Minibinder mutants against a TlpA family protein disulfide reductase

The target was a TlpA family protein disulfide reductase from a Gammaproteobacteria bacterium.

Target sequence: MTERMRARWGGAALAGLLAVAGTVSAATELEGQDAPDFVLKSVSGKNLRLSEYRGDVVMLSFWASWCGECRAQLEHLGAMRERYRDAGIELLAVSLDQSARQASEGSAGARYPVLHDAGGEVGRLYDVTTMPVMVLIDRGGVVREVFEGFRRGNDEQYLTEVRALLRE

Starting binder: MSSSSATSVRELQDSENLQEFLEEFRDFLRRNGRDVGDNLQEVLDNFYEFIGERFPDAFKSQENHQIIFQVYQSGQFRRFVARERQ

Computed backbone of the complex, before any changes:
Amino acid sequence: MTERMRARWGGAALAGLLAVAGTVSAATELEGQDAPDFVLKSVSGKNLRLSEYRGDVVMLSFWASWCGECRAQLEHLGAMRERYRDAGIELLAVSLDQSARQASEGSAGARYPVLHDAGGEVGRLYDVTTMPVMVLIDRGGVVREVFEGFRRGNDEQYLTEVRALLRE
Amino acid sequence: MSSSSATSVRELQDSENLQEFLEEFRDFLRRNGRDVGDNLQEVLDNFYEFIGERFPDAFKSQENHQIIFQVYQSGQFRRFVARERQ
Repeated sequence: MTERMRARWGGAALAGLLAVAGTVSAATELEGQDAPDFVLKSVSGKNLRLSEYRGDVVMLSFWASWCGECRAQLEHLGAMRERYRDAGIELLAVSLDQSARQASEGSAGARYPVLHDAGGEVGRLYDVTTMPVMVLIDRGGVVREVFEGFRRGNDEQYLTEVRALLRE
Repeated sequence: MSSSSATSVRELQDSENLQEFLEEFRDFLRRNGRDVGDNLQEVLDNFYEFIGERFPDAFKSQENHQIIFQVYQSGQFRRFVARERQ
């Protein structure tokens, strides 16, 4: 288990200096905690802050235009957002692409906010090391589940978990 | 230096290879009269330009994109950028 030796500083990339308290080494370790707040510019030019979505169930997706599985995941999440939009759900799709132009071109036609994480700071804050990642956040801003990767059956899991959170 | 230069993006997963690659990136910046960048986007733009020069087919592979993503998320890359900014 090489991860144990690296997680003390390598997984969070910066934790390896000192016993830096509060550094999260893997996105799944966020479960049960307040989602780290951030502000990012959307591809439409607006600044969006995560904490302003308190009151909604938030699906926070990390993706990149070069990632085929990310596109498949976003298709399902987008459909779910449309189905439940009046029940208080939102999808924030954070692109880890090199440029805002790639993020914009890779998300053409999206009906949900697409944000660009210039330089990868928010991806690092959430310890995103592979993609896709979807962070499911309840109405109070607490991370309830983190989905790493996308495989058959995940769409049913998303639906089950989202419906449960919408009823809270 | 007895270490050989990286011949592919895949080799950048090794810390020593990455260190030598970043020295080449520094030389690229100097040769072009550039600072590393005043903000994260400029840093990334310079880095991607260097990668494309050094490995012309780098961006045709999802695996290479993933490796490059992990490189610039790494502490090693961040320390390099910090040093270049003084």

Every structure and binding outcome here was predicted by computer modelling, and none was measured.

The first mutant was Gln41Met, in helix 3 of the binder, where the glutamine had hydrogen-bonded to the backbone of target Gln98. The swap was predicted to weaken binding relative to the parent (the best design so far, here the starting one). The mutant could not be placed reliably on the target, but methionine's lack of a hydrogen-bonding amide was a plausible cause.

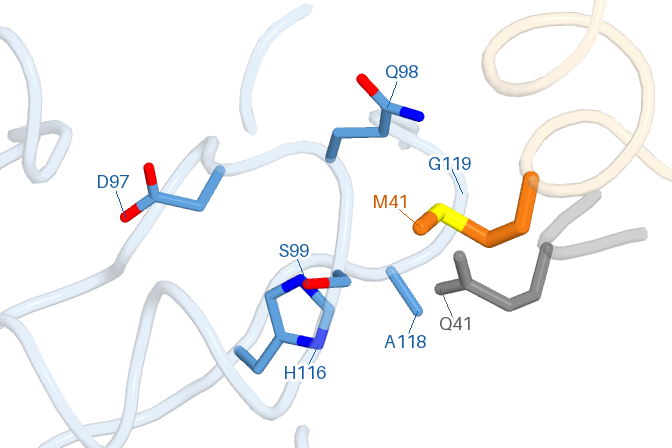
Gln41Met near target Gln98, Ala118 and Gly119, with the old side chain gray, the new one orange and target residues blue. These views use one predicted model apiece and draw its polar contacts as dashes; some don't hold up in repeat predictions, and the text doesn't count them.

Leu44Tyr changed a helix 3 leucine that only grazed target Gln98 and Gly119. Predicted affinity rose sharply, and this mutant became the parent. The tyrosine packed against both residues and hydrogen-bonded to the backbone of target Leu96, so its longer reach probably filled a gap. The binder also shifted: among other changes, its Tyr72 gained a hydrogen bond to the backbone of target Gly119, and its Gln66 switched backbone partners from target Thr129 to Met131.

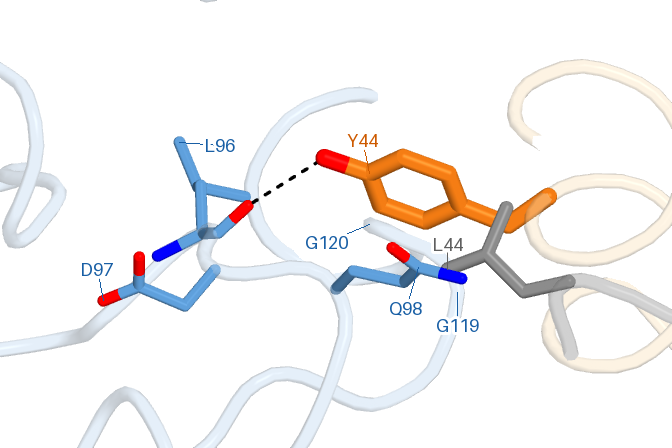
Leu44Tyr beside target Leu96, Gln98 and Gly119.

Gln41Tyr replaced a glutamine that now hydrogen-bonded to the target backbone at both Gln98 and Gly119 and lay against Ala118 and Gly119. Predicted binding was greatly reduced. The tyrosine kept only the Ala118 contact, suggesting that a bulky ring could not stand in for an amide paired with exposed backbone.

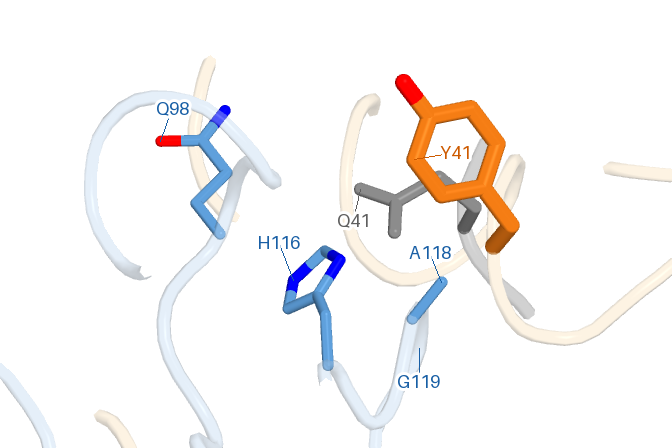
Gln41Tyr with target Gln98, His116, Ala118 and Gly119.

In helix 4, Gln62Asp shortened a residue that rested on target Trp66 and Cys67 and hydrogen-bonded to the Gly68 backbone. Predicted binding was essentially unchanged, and the parent was kept. Aspartate lost the packing but retained the hydrogen bond, which may be the more important interaction here.

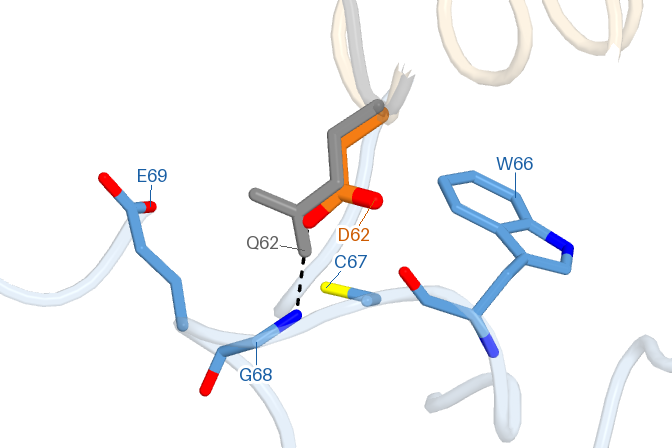
Gln62Asp next to target Trp66, Cys67 and Gly68.

Leu40Gln put a polar side chain in helix 3 where leucine had touched target Gly119, Glu121 and Arg124. Predicted affinity fell. Glutamine reached the first two but not Arg124, and probably made a poorer partner for the nonpolar stretches of those target side chains.

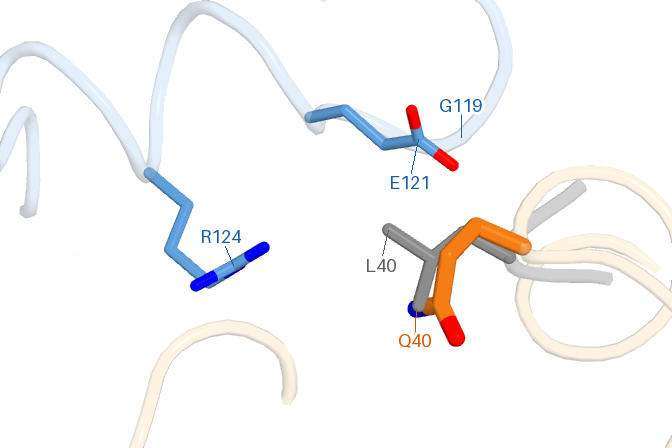
Leu40Gln facing target Gly119, Glu121 and Arg124.

Leu40Ile exchanged the same leucine, with the same three neighbours, for its isomer. This was predicted to impair binding severely. Isoleucine touched only target Gly119, and new packing by binder Gln66 and Gln73 did not compensate. Hydrophobicity alone seemed insufficient, as branching closer to the backbone gave a shape that missed target Glu121 and Arg124.

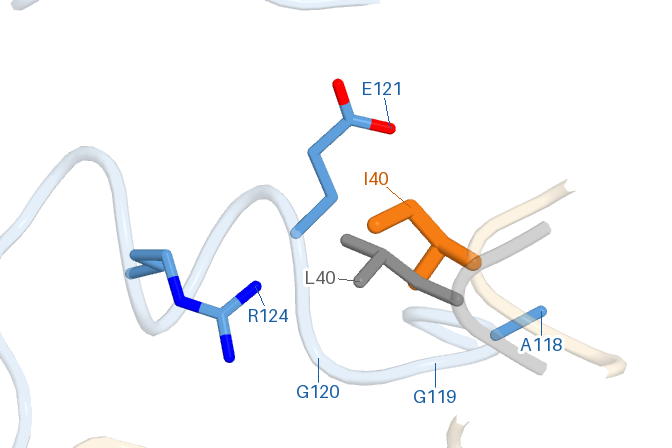
Leu40Ile near target Gly119, Glu121 and Arg124.

Phe69Trp enlarged a helix 4 ring that sat among target Leu96, Val128, Thr129 and Met131. Predicted affinity stayed about level, so phenylalanine remained. Tryptophan added contacts with target Gly120 and Gly123 and a hydrogen bond to the Val128 backbone, while binder Gln70 gained hydrogen bonds too. The contacts did not explain why these additions brought no benefit.

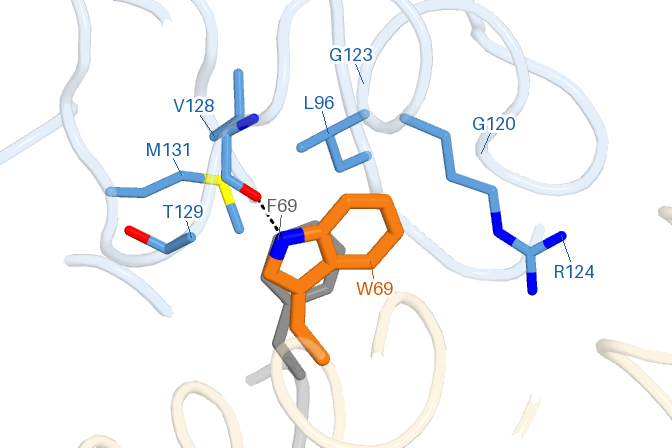
Phe69Trp among target Leu96, Gly123, Val128, Thr129 and Met131.

Gln62Lys placed a long, positively charged side chain where glutamine met target Trp66, Cys67 and the Gly68 backbone. The swap was predicted to weaken binding greatly. No dependable bound arrangement emerged, leaving the reason uncertain, though lysine's side chain cannot accept a hydrogen bond as those of glutamine and aspartate can.

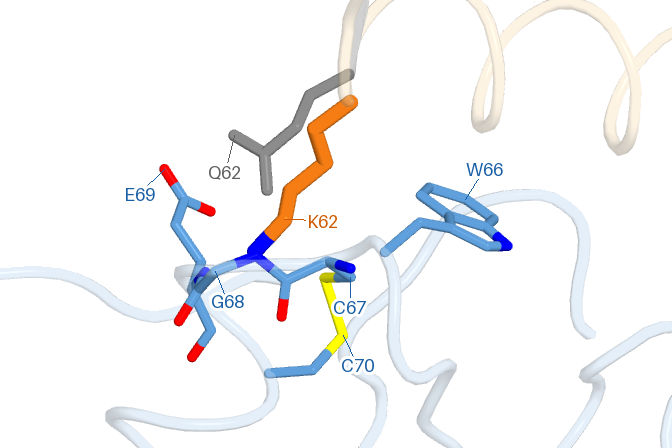
Gln62Lys overlaid on the parent's pose, near target Trp66, Cys67, Gly68 and Glu69.

Gln73Met removed a helix 4 amide that hydrogen-bonded to the backbone of target Val128 and touched Thr129. Predicted binding was improved, and the mutant, carrying Tyr44 and Met73, became the parent. Methionine gave up the hydrogen bond but lay across target Gly123, Arg124 and Thr129, and binder Phe69 picked up a contact with target Thr130. The broader packing likely outweighed the lost bond.

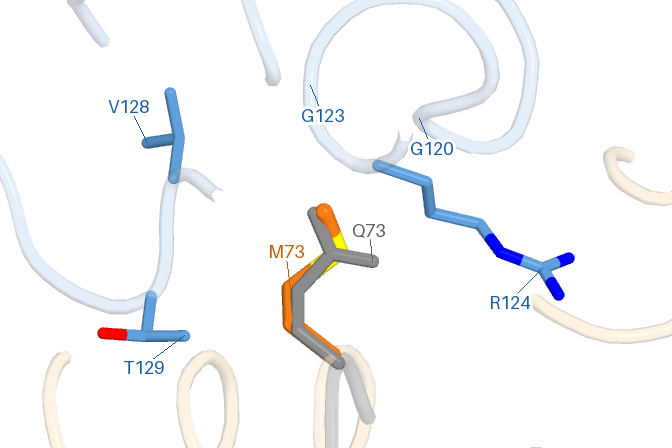
Gln73Met beside target Gly123, Arg124, Val128 and Thr129.

Asp35Thr removed a negative charge from a binder loop, at a position with no consistent target contact. Predicted binding was much the same, and the swap was not kept. Threonine also stayed clear of the target, which probably accounted for the result.

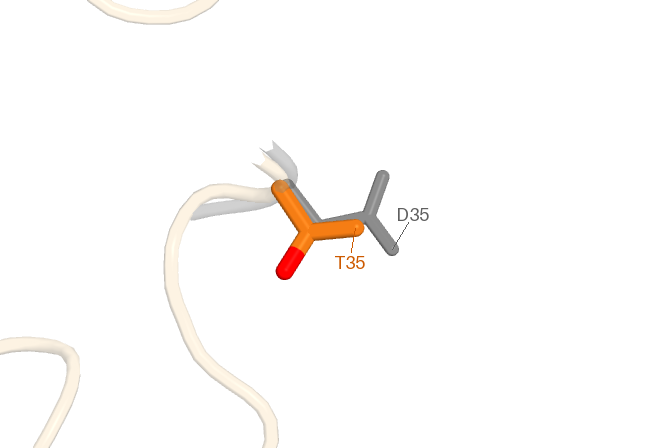
Asp35Thr, with no target residue close enough to show.

Arg34Leu changed the neighbouring loop residue, which likewise had no lasting partner on the target. Predicted affinity held roughly steady, and the parent stayed. Leucine found no partner either, suggesting that this charge mattered little to the interface.

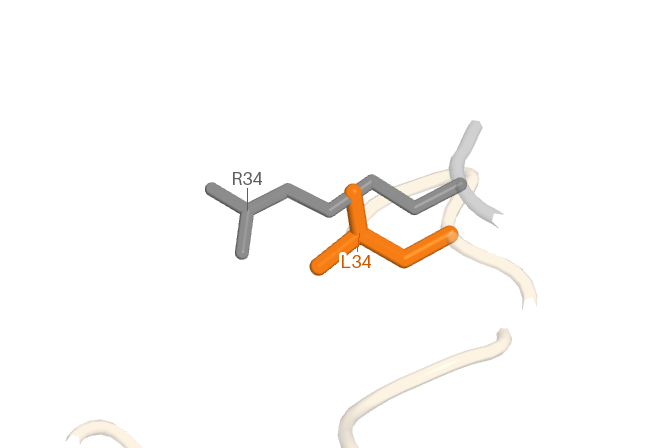
Arg34Leu, with no target residue near enough to draw.

Gln62Asp was then tried in the Met73 parent, where the glutamine still contacted target Trp66, Cys67 and Gly68. Predicted binding was again about unchanged, and glutamine was retained. As before, aspartate held only the hydrogen bond to the Gly68 backbone, supporting the idea that this bond was the position's main contribution.

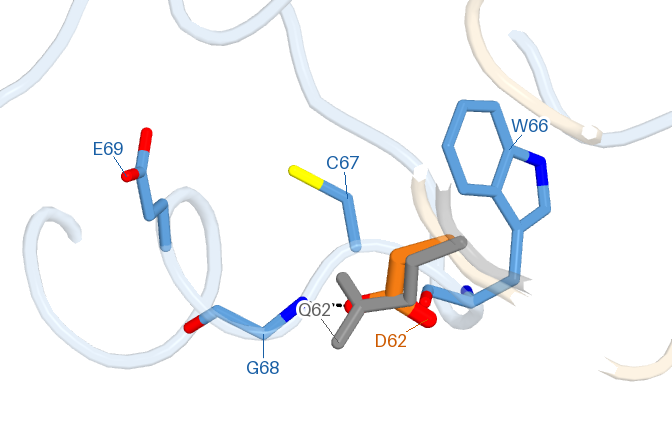
Gln62Asp with target Trp66, Cys67, Gly68 and Glu69.

Tyr48Val cut back a helix 3 side chain that leaned on target Gln98. It was predicted to impair binding. Valine still touched Gln98, but binder Tyr44 lost its hydrogen bond to the backbone of target Leu96. The smaller residue may have covered Gln98 less fully and seated the helix less well.

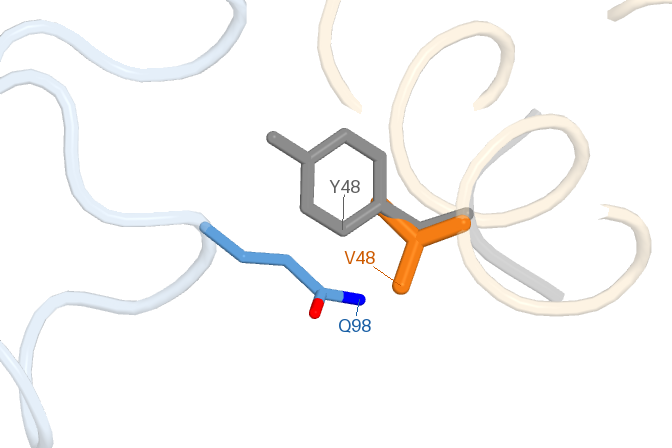
Tyr48Val next to target Gln98.

Leu40Val shortened the leucine lying against target Gly119, Glu121 and Arg124. Predicted affinity fell steeply. Valine kept the first two contacts but missed Arg124, as glutamine and isoleucine had. Binder Tyr72 gained packing and a hydrogen bond with that arginine, apparently too little to replace leucine's fit.

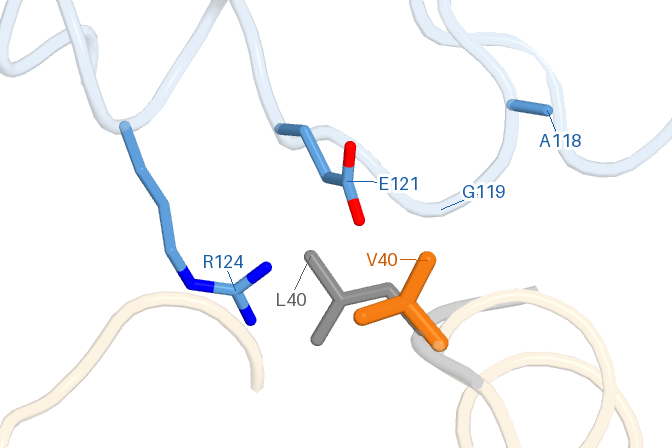
Leu40Val near target Ala118, Gly119, Glu121 and Arg124.

Tyr44Met replaced the tyrosine that packed against target Gln98 and Gly119 and hydrogen-bonded to the Leu96 backbone. The swap was predicted to strengthen binding and was carried into the parent. Methionine preserved the packing without the hydrogen bond, so filling this space probably mattered more than the bond did. Its flexibility may have helped, though the contacts alone did not explain its advantage over tyrosine.

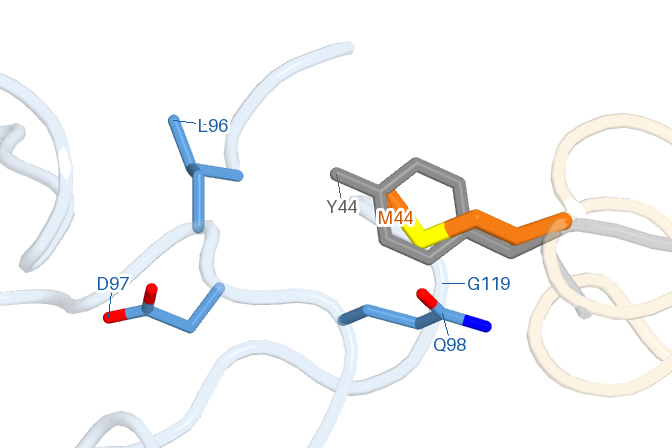
Tyr44Met beside target Leu96, Gln98 and Gly119.

Leu40Val was repeated in the Met44 parent, whose Leu40 still touched target Gly119, Glu121 and Arg124. Predicted binding was reduced. Valine again missed Arg124 while binder Tyr72 engaged it, and binder Gln41 and Arg78 lost their packing against target Ala118 and Arg124, respectively. The shorter side chain once more seemed a poor match for this surface.

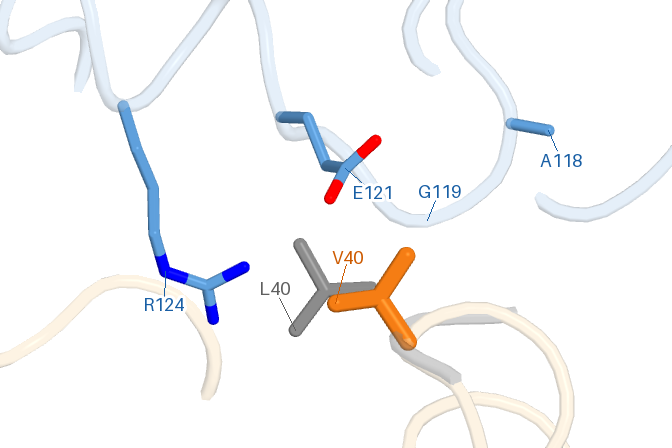
Leu40Val facing target Ala118, Gly119, Glu121 and Arg124.

The best design overall differed from the start by Leu44Met and Gln73Met. Its predicted binding was greatly improved, and its interface was modelled with confidence.

Final binder: MSSSSATSVRELQDSENLQEFLEEFRDFLRRNGRDVGDNLQEVMDNFYEFIGERFPDAFKSQENHQIIFQVYMSGQFRRFVARERQ

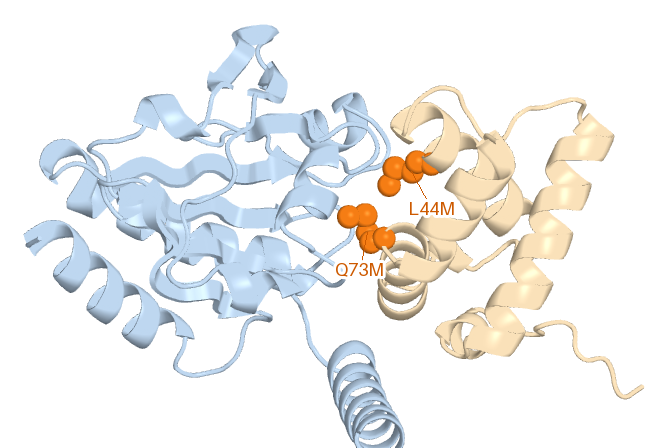
The final complex, with the target pale blue, the binder pale orange and the side chains changed from the start as orange spheres.

The predictions favored a binder that met this target mainly through helices 3 and 4. On helix 3, they favored leucine at 40 against target Gly119, Glu121 and Arg124, and glutamine at 41 to pair with the target backbone. Position 44 did best with a side chain that reached target Gln98 and Gly119, methionine above tyrosine, and 48 did better with tyrosine than valine. On helix 4, they favored a hydrogen-bond acceptor at 62 for target Gly68 and methionine at 73 across target Gly123, Arg124 and Thr129, while either phenylalanine or tryptophan served at 69. Binder Asp45, His65, Gln66, Gln70, Tyr72 and Arg78 also made contacts but were never varied.

The swaps at binder loop positions 34 and 35 offered no predicted gain, and added contacts did not always help. The predictions argued against isoleucine, valine or glutamine at 40, methionine or tyrosine at 41, valine at 48 and lysine at 62.